Researcher: The target is a DUF2969 family protein from Enterococcus: MAKKNKDIQVQIQDAQKQVNGKTIEVIQLVIGKKIIGELIPDGKNFQIFVDGNSLGAAKSLDDGIEAVIRNWNLHD

The starting binder is an antibody Fv, numbered sequentially along each chain: VH: QVQLVQSGAEVKKPGASVKVSCKAFGYNWTKKAYHWVRQAPGQGLEWVGWILHIGSVLRYAQKFQGRVTMTRDTSISTAYMELSRLRSDDTAVYYCARSSGDPRTTYLDYWGQGTMVTVSS VL: DIQMTQSPSSVSASVGDRVTIACQASQSTYASFNWYQQRPGKAPQLLIYKRHNLASGVPSRFSGSGSGTDFTLTINSLQPEDFATYYCQQDSYYKTTFGGGTKLEIK

Predicted complex (target, then binder):
């Protein structure tokens, strides 16, 4: 049985969503076909969303990615 | 001193797969990625994707989605790129390179020597 | 996705000349903008990173500038070793794009 963190690949992909009639760009983190989190660029910061819930903001894309993966590891 | 050393040249038939390795040497790889970039004879540079040295995060260029698989083995500091269902237009030199700088900044400061992959009948 | 238009595709120049190479991104980015030099038969080498920083060992006759969508690489006193192909590169949210290249040839 493979270890959760070492054997699971998280792929980054782009998506667009409609929010209040506006099209916004979303950066999605995906395991297999499941979106495990989303990052929305907001100036130089990134808003972090998991299952529709905000986890706050990250100062960088890398920090946002780490936050999503950490959340997934804790709640999976 | 950072160095990337790639596996040797490959000759393949259409429909086959190729797996190129890239062994990393040097210090401070914690937040670095291996990038794969290819160059067909007489052509420019084409980005294939990247994989983190530590962690299992990766991104493929859309053109290669479904045909490329990137892996790495941190215990031997080696990254791999496998390209399947090869075609003659996959003939190229395949480079690995390290991303450097601020974690969100991508510039490729160290490059492997390249691996020639020739796909011919 | 972001496209990089690099011009000219080739240029002939003499030793001592000033050469300027341009790249234009299809949209503005917040990511780094970089330049690479590739000599015939060799791997590319980082030349300029983050728009204007010289990589280690790069002579001061090389300079980079630009912002928004328009970027330039300038060689102020061309030397024989500068005859190579030059590539611009940008990264936006860890998605990398290279320009088509500029081949610099001796006149």
């Amino acid at each position: 049985m493979a270890k959760k963190n070492k054997d699971i690949q998280v792929q980054i992909q782009d998506a667009q969503k409609q929010v209040n009639g506006k099209t916004i760009e979303v950066i999605q983190l995906v395991i297999g076909k499941k979106i495990i989190g989303e990052l929305i660029p907001d100036g130089k910061n990134f808003q972090i969303f998991v299952d529709g819930n905000s986890l706050g903001a990250a100062k960088s894309l890398d920090d946002g990615i780490e936050a999503v993966i950490r959340n997934w590891n804790l709640h999976d | 001193q950072v160095q990337l050393v790639q596996s040797g040249a490959e000759v393949k038939k259409p429909g086959a797969s190729v797996k190129v390795s890239c062994k990393a040497f040097g210090y401070n790889w914690t937040k670095k990625a291996y990038h794969w970039v290819r160059q067909a004879p007489g052509q420019g540079l084409e980005w294939v994707g990247w994989i983190l040295h530590i962690g299992s995060v990766l991104r493929y260029a859309q053109k290669f989605q479904g045909r490329v698989t990137m892996t790495r083995d941190t215990s031997i500091s080696t990254a791999y790129m496998e390209l399947s269902r090869l075609r003659s237009d996959d003939t190229a030199v395949y480079y690995c390179a390290r991303s450097s700088g601020d974690p969100r900044t991508t510039y490729l400061d160290y490059w492997g020597q390249g691996t020639m992959v020739t796909v011919s009948s | 996705d972001i496209q990089m238009t690099q011009s000219p595709s080739s240029v002939s120049a003499s030793v001592g000349d000033r050469v300027t190479i341009a790249c234009q991104a299809s949209q503005s980015t917040y990511a780094s903008f970089n330049w690479y030099q590739q000599r015939p038969g060799k791997a590319p080498q980082l030349l300029i990173y983050k728009r204007h920083n010289l990589a280690s060992g790069v002579p001061s006759r090389f300079s980079g500038s630009g912002s928004g969508t328009d970027f330039t690489l300038t060689i102020n006193s061309l030397q024989p070793e500068d005859f190579a192909t030059y590539y611009c590169q940008q990264d936006s949210y860890y998605k990398t794009t290279f320009g088509g290249g500029t081949k610099l040839e001796i006149k």

Where do they meet?

Modeller: Heavy-chain CDR-H2 pairs backbone to backbone with a target strand at V10 and I12, while heavy-chain R59 and light-chain K95 form salt bridges with target D14. CDR-H3 and CDR-L3 reach the target helix around L61 and D62. All structures and binding effects here are predictions, not experimental findings. Each mutant is compared with the template, the best design so far.

Researcher: In which direction do heavy-chain S56N and L58V push binding?

Modeller: Sharply upward in the prediction, and this mutant becomes the template. Both CDR-H2 positions keep their backbone pairing. Asparagine adds a hydrogen bond and packing with target Q9, valine preserves leucine's contacts with target Q9 and Q11, and heavy-chain V57 gains target V10. Amide meeting amide plausibly helps, but neither substitution is isolated.

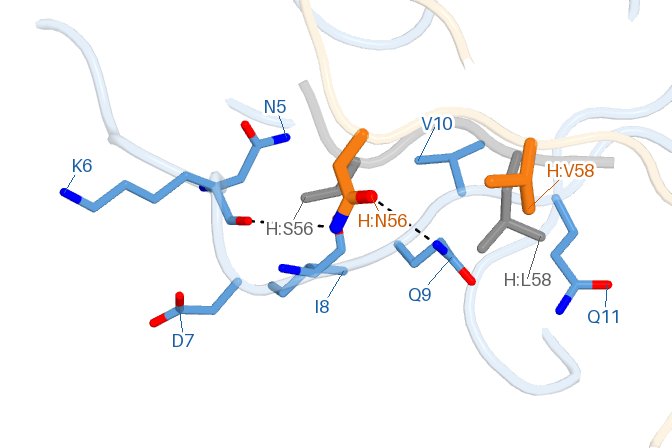
Heavy-chain S56N and L58V beside target Q9, V10 and Q11, with old side chains gray, new ones orange and target residues blue. These views use one predicted model apiece and draw its polar contacts as dashes; the text counts only contacts that most of the models share.

Researcher: Do heavy-chain W50F and light-chain Y94V make the binder less effective?

Modeller: No, it is predicted to be about equally effective, so the template stays. In CDR-H2, phenylalanine covers target I12 as tryptophan does. In CDR-L3, tyrosine only grazes target L61, whereas valine lies against target I12, Q13 and D14 in a shifted pose.

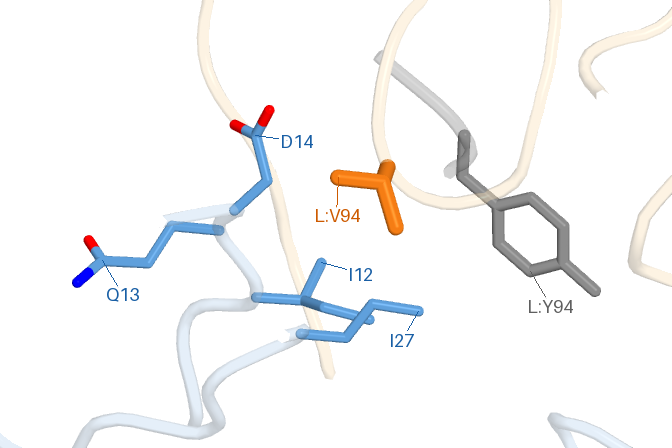
Light-chain Y94V near target I12, Q13 and D14, with the old binder laid onto the new pose.

Researcher: How does light-chain K95P compare with the template in affinity?

Modeller: Its predicted affinity falls far short. The CDR-L3 lysine pairs with target D14, and the mutant cannot be placed reliably. Proline removes the charge and may also distort the loop.

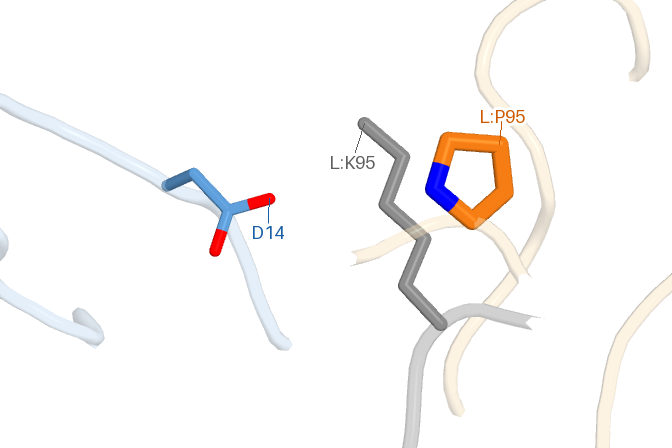
Light-chain K95P near target D14, with the mutant laid onto the earlier pose.

Researcher: Where does the mutant with heavy-chain P103S and light-chain Y94W land?

Modeller: Above the template in the prediction, and both substitutions carry forward. In CDR-H3, proline's faint contact with target D62 gives way to serine resting on target S60. Tryptophan packs against target L61 and D62, where tyrosine hardly reaches. Its broader ring or a more flexible CDR-H3 could be responsible.

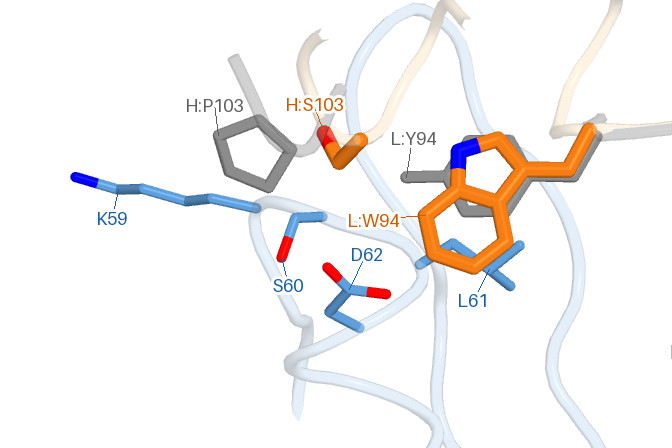
Light-chain Y94W and heavy-chain P103S beside target S60, L61 and D62.

Researcher: Do heavy-chain R59Y and light-chain Y30H tighten or loosen the complex?

Modeller: They loosen the modelled complex. In CDR-H2, tyrosine keeps target I12 but replaces the salt bridge to target D14 with packing and a hydrogen bond. In CDR-L1, histidine largely loses the contact with target G43. Either change may outweigh the new contacts of light-chain W94.

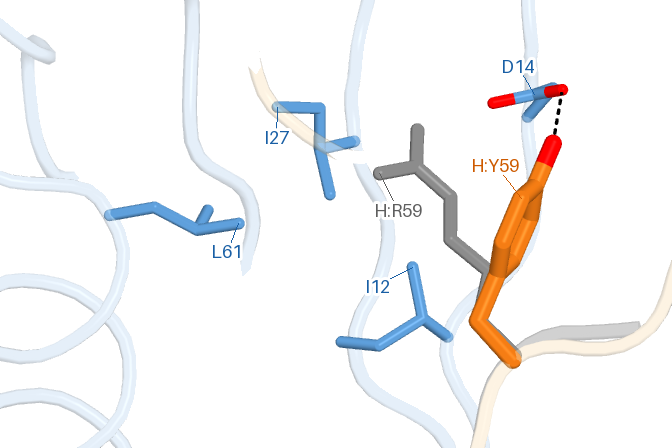
Heavy-chain R59Y beside target I12 and D14.

Researcher: Do heavy-chain R104L and light-chain W94Y weaken binding?

Modeller: No, predicted binding looks about the same, and the template stays. In CDR-H3, leucine gives up arginine's hydrogen bond to the target K44 backbone but packs against both K44 and F46. Tyrosine keeps target L61 and loses D62. A gain and a loss may cancel.

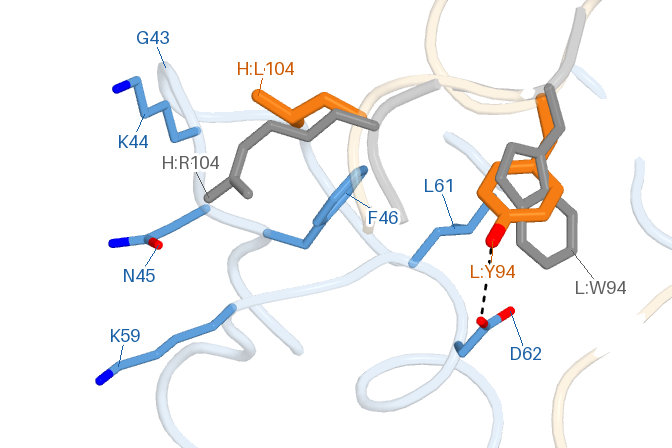
Heavy-chain R104L and light-chain W94Y near target K44, F46, L61 and D62.

Researcher: Which way do heavy-chain S103L and light-chain Y30S push binding?

Modeller: Steeply downward, as modelled. Leucine meets target L61 instead of S60, and the small light-chain serine loses target G43. CDR-H2 contacts with target Q9 and V10 also suffer, suggesting that the disturbance spreads across the interface.

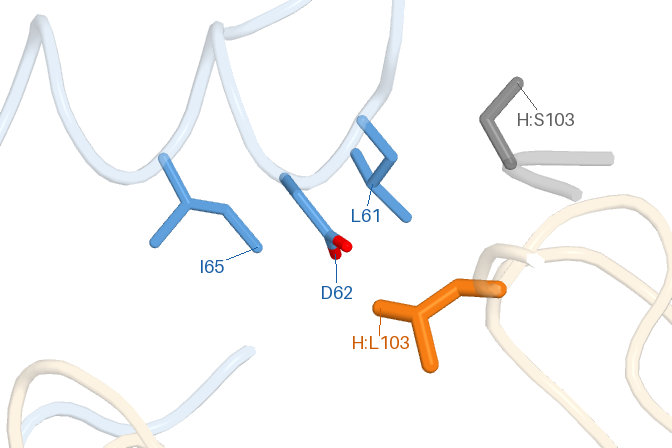
Heavy-chain S103L near target L61, D62 and I65, with the old binder laid onto the new pose.

Researcher: Do heavy-chain S103H and light-chain Y93R make the binder less effective?

Modeller: Yes, far less effective in the prediction. Histidine retains target S60. In CDR-L3, arginine pairs with target E25, abandoning tyrosine's packing against target P41 and F46 and its hydrogen bond to the G43 backbone. The salt bridge probably cannot replace that aromatic fit, though histidine may contribute to the loss.

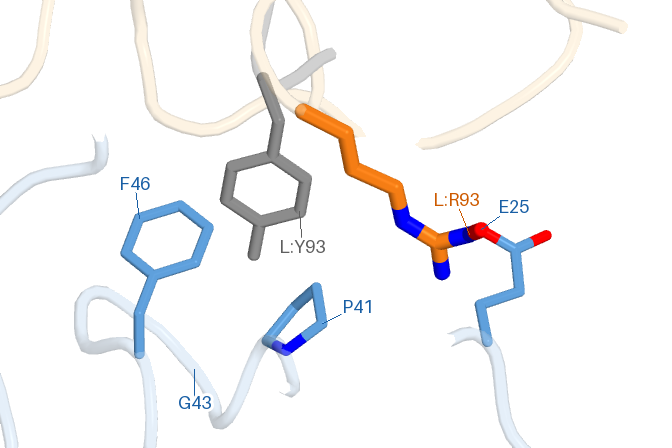
Light-chain Y93R among target E25, P41, G43 and F46.

Researcher: How does affinity with heavy-chain N56F and R59F compare with the template's?

Modeller: It is expected to fall far short. The rings pack against target V10, I12 and Q13, but asparagine's hydrogen bonds to target D7 and Q9 disappear, as does arginine's salt bridge to D14. These polar target residues seem to need polar partners.

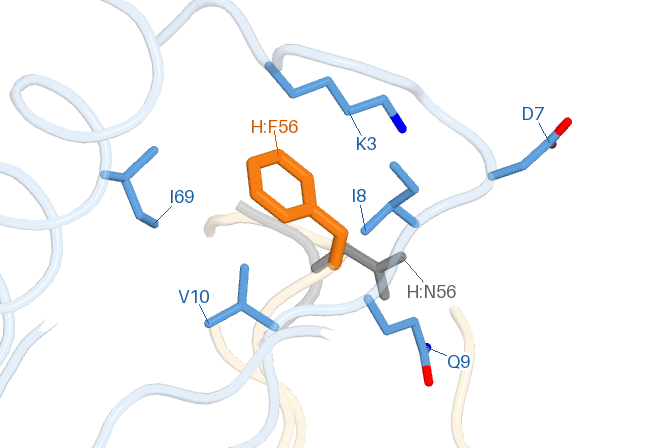
Heavy-chain N56F beside target D7, Q9 and V10.

Researcher: Where do heavy-chain V58E and light-chain K95N leave the design?

Modeller: Far below the template, with no dependable predicted pose. Glutamate puts a charge where strand-favoring valine lies against target Q9 and Q11, and asparagine cannot form lysine's salt bridge with target D14. Either could be costly.

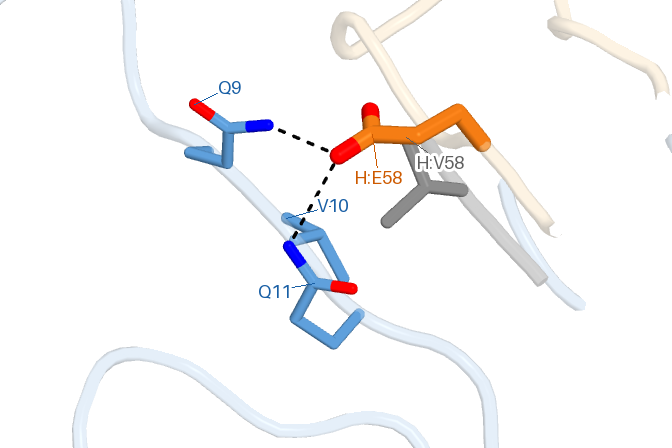
Heavy-chain V58E beside target Q9, V10 and Q11.

Researcher: Does heavy-chain R104I tighten or loosen the complex?

Modeller: It tightens the modelled complex and joins the template. Isoleucine loses the hydrogen bond to the target K44 backbone, keeps the packing there and adds target F46, a likely match for a nonpolar side chain. Heavy-chain S103 gains hydrogen bonds to the target backbone at K59 and L61, and light-chain Y30 reaches target K44. Light-chain K95 loses its salt bridge, so that pairing appears dispensable here.

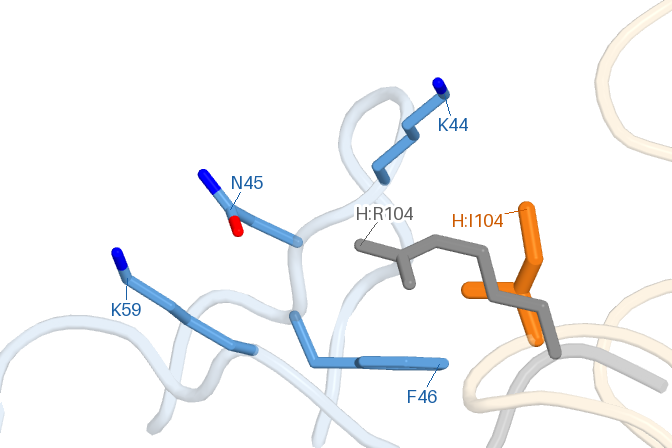
Heavy-chain R104I beside target K44, F46 and K59.

Researcher: Does light-chain S92R weaken binding?

Modeller: Yes, greatly, in the prediction. This CDR-L3 serine has no stable target contact. Arginine gains a salt bridge to target E25, but contacts with target D7, K59 and D62 are lost elsewhere, perhaps because reaching E25 pulls the binder out of position.

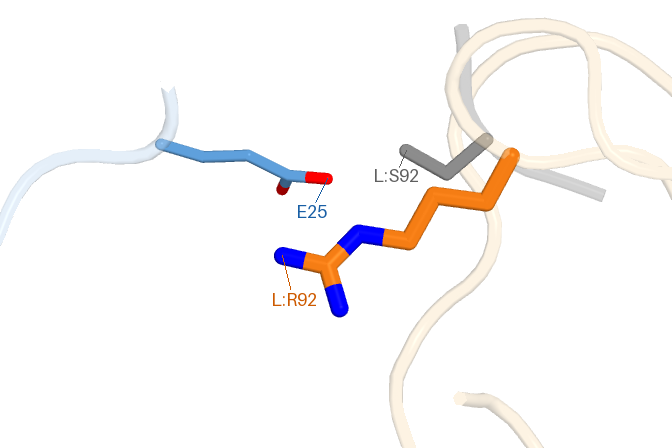
Light-chain S92R beside target E25.

Researcher: In which direction does light-chain T96L move binding?

Modeller: Far downward, as computed. Neither side chain touches the target consistently, so direct contacts do not explain it. Heavy-chain S103 loses its hold on target K59, S60 and L61, hinting that this CDR-L3 threonine supports CDR-H3.

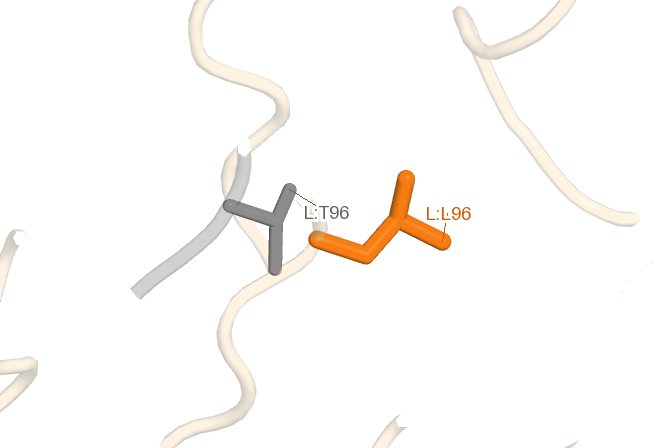
Light-chain T96L, with no target residue close enough to draw.

Researcher: Does heavy-chain V57E make the binder less effective?

Modeller: Yes, it is predicted to be much less effective. The CDR-H2 valine nestles against target V10, I12 and I65, while the mutant has no reliable placement. Burying a charge in that hydrophobic patch is probably expensive.

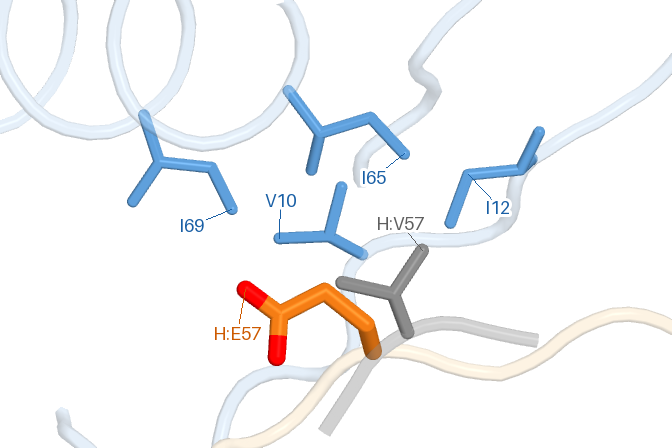
Heavy-chain V57E among target V10, I12 and I65.

Researcher: How does the mutant with heavy-chain V57G and light-chain Y30L compare in affinity?

Modeller: It falls well short of the template, a large predicted loss. Glycine leaves the same patch almost uncovered, and leucine loses tyrosine's contacts with target G43 and K44. Heavy-chain N56 also lets go of target D7 and Q9. Lost packing at either site could be responsible.

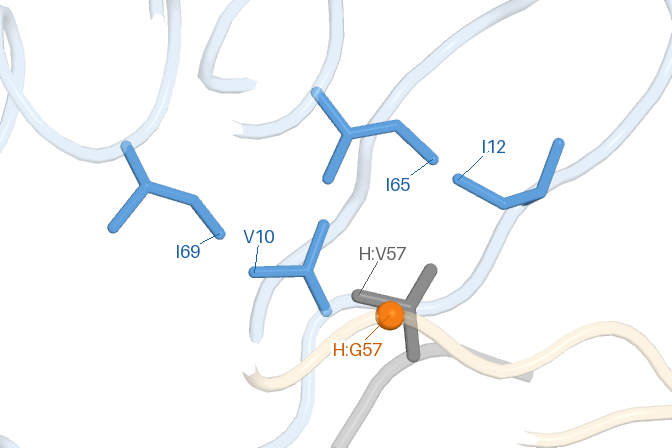
Heavy-chain V57G among target V10, I12 and I65.

Researcher: Where does light-chain Y30T land?

Modeller: Below the template in predicted binding. Threonine loses target G43 and K44, and hydrogen bonds from light-chain Y93 and heavy-chain S103 go too. Tyrosine's long ring seems necessary to reach this target loop.

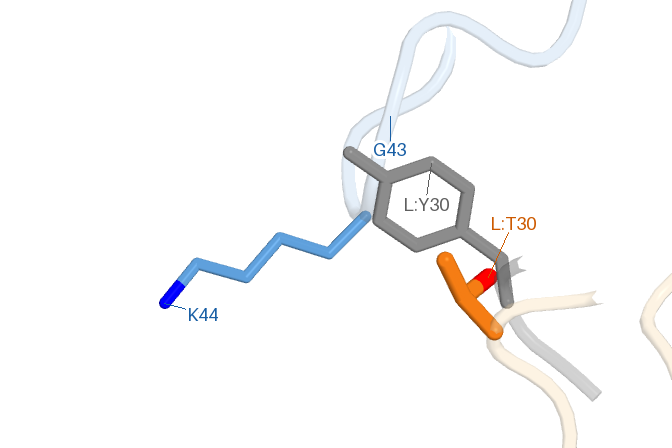
Light-chain Y30T near target G43 and K44.

Researcher: Do heavy-chain N56L and light-chain K95L tighten or loosen the complex?

Modeller: They loosen the modelled complex greatly, leaving its arrangement uncertain. Leucine cannot reproduce asparagine's side-chain hydrogen bonding around target D7 and Q9. The lysine only brushes target D14 in this template, though it might matter for loop shape, so the cause remains unresolved.

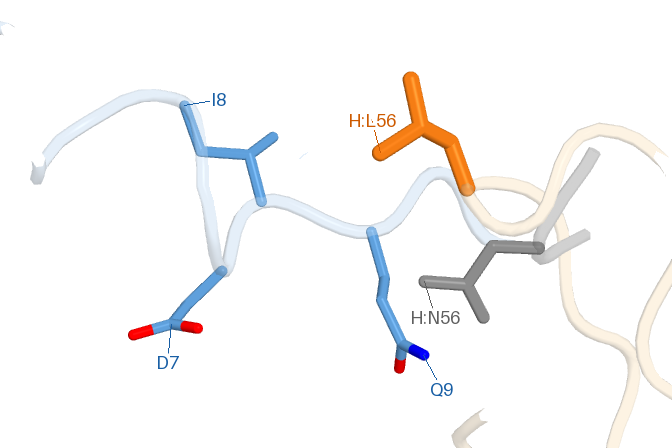
Heavy-chain N56L beside target D7, I8 and Q9.

Researcher: Does heavy-chain S103D weaken binding?

Modeller: No, predicted binding is about unchanged, and the template stays. Aspartate only skims target K59, S60 and L61, which serine engages closely. Heavy-chain W50 gains packing with target L61, which may compensate.

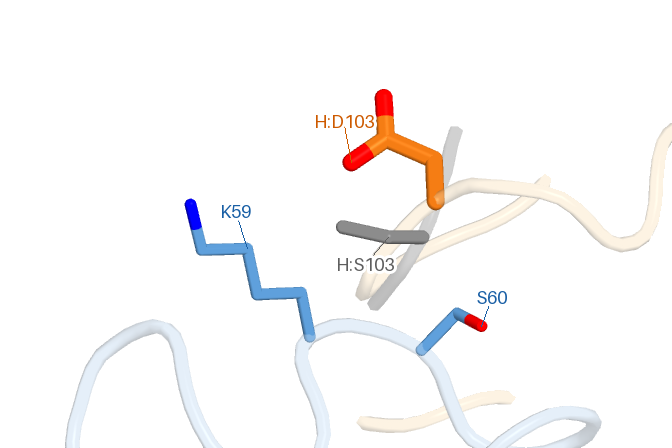
Heavy-chain S103D beside target K59 and S60.

Researcher: Which design is best overall?

Modeller: The one carrying heavy-chain S56N, L58V, P103S and R104I with light-chain Y94W. It has a confidently modelled interface and is predicted to bind far better than the start: VH: QVQLVQSGAEVKKPGASVKVSCKAFGYNWTKKAYHWVRQAPGQGLEWVGWILHIGNVVRYAQKFQGRVTMTRDTSISTAYMELSRLRSDDTAVYYCARSSGDSITTYLDYWGQGTMVTVSS VL: DIQMTQSPSSVSASVGDRVTIACQASQSTYASFNWYQQRPGKAPQLLIYKRHNLASGVPSRFSGSGSGTDFTLTINSLQPEDFATYYCQQDSYWKTTFGGGTKLEIK

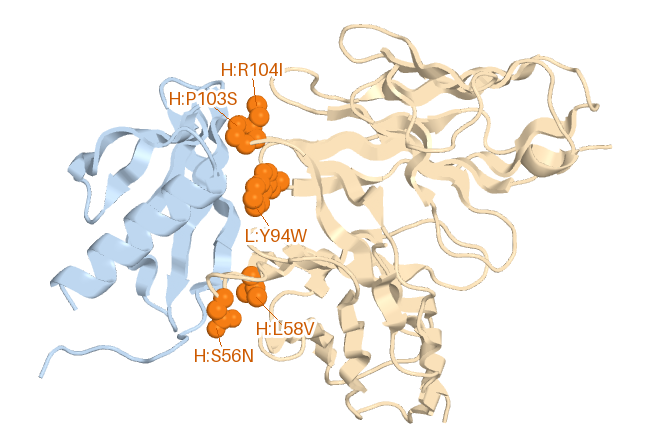
The final complex, with the target pale blue, the binder pale orange and side chains that differ from the start as orange spheres.

Researcher: What does this target want from a binder?

Modeller: The predictions favor CDR-H2 paired with the target strand at V10 and I12. Along it, they favor heavy-chain N56 for hydrogen bonds to target D7 and Q9, nonpolar heavy-chain V57 against target V10, I12 and I65, uncharged heavy-chain V58, and positive heavy-chain R59 opposite target D14.

In CDR-H3, they favor a small polar residue at heavy-chain 103 beside target S60, and isoleucine at heavy-chain 104 against target K44 and F46. Aromatic light-chain Y30, Y93 and W94 cover the target from P41 to F46 and the helix at L61.

They disfavor charge at heavy-chain 57, a short side chain at light-chain 30, and arginines reaching from CDR-L3 toward target E25. Hydrophobic residues at heavy-chain 56 and bulky ones at heavy-chain 103 also look unfavorable, though only paired substitutions support that. Light-chain K95 and T96 are best retained, despite having little direct contact with the target.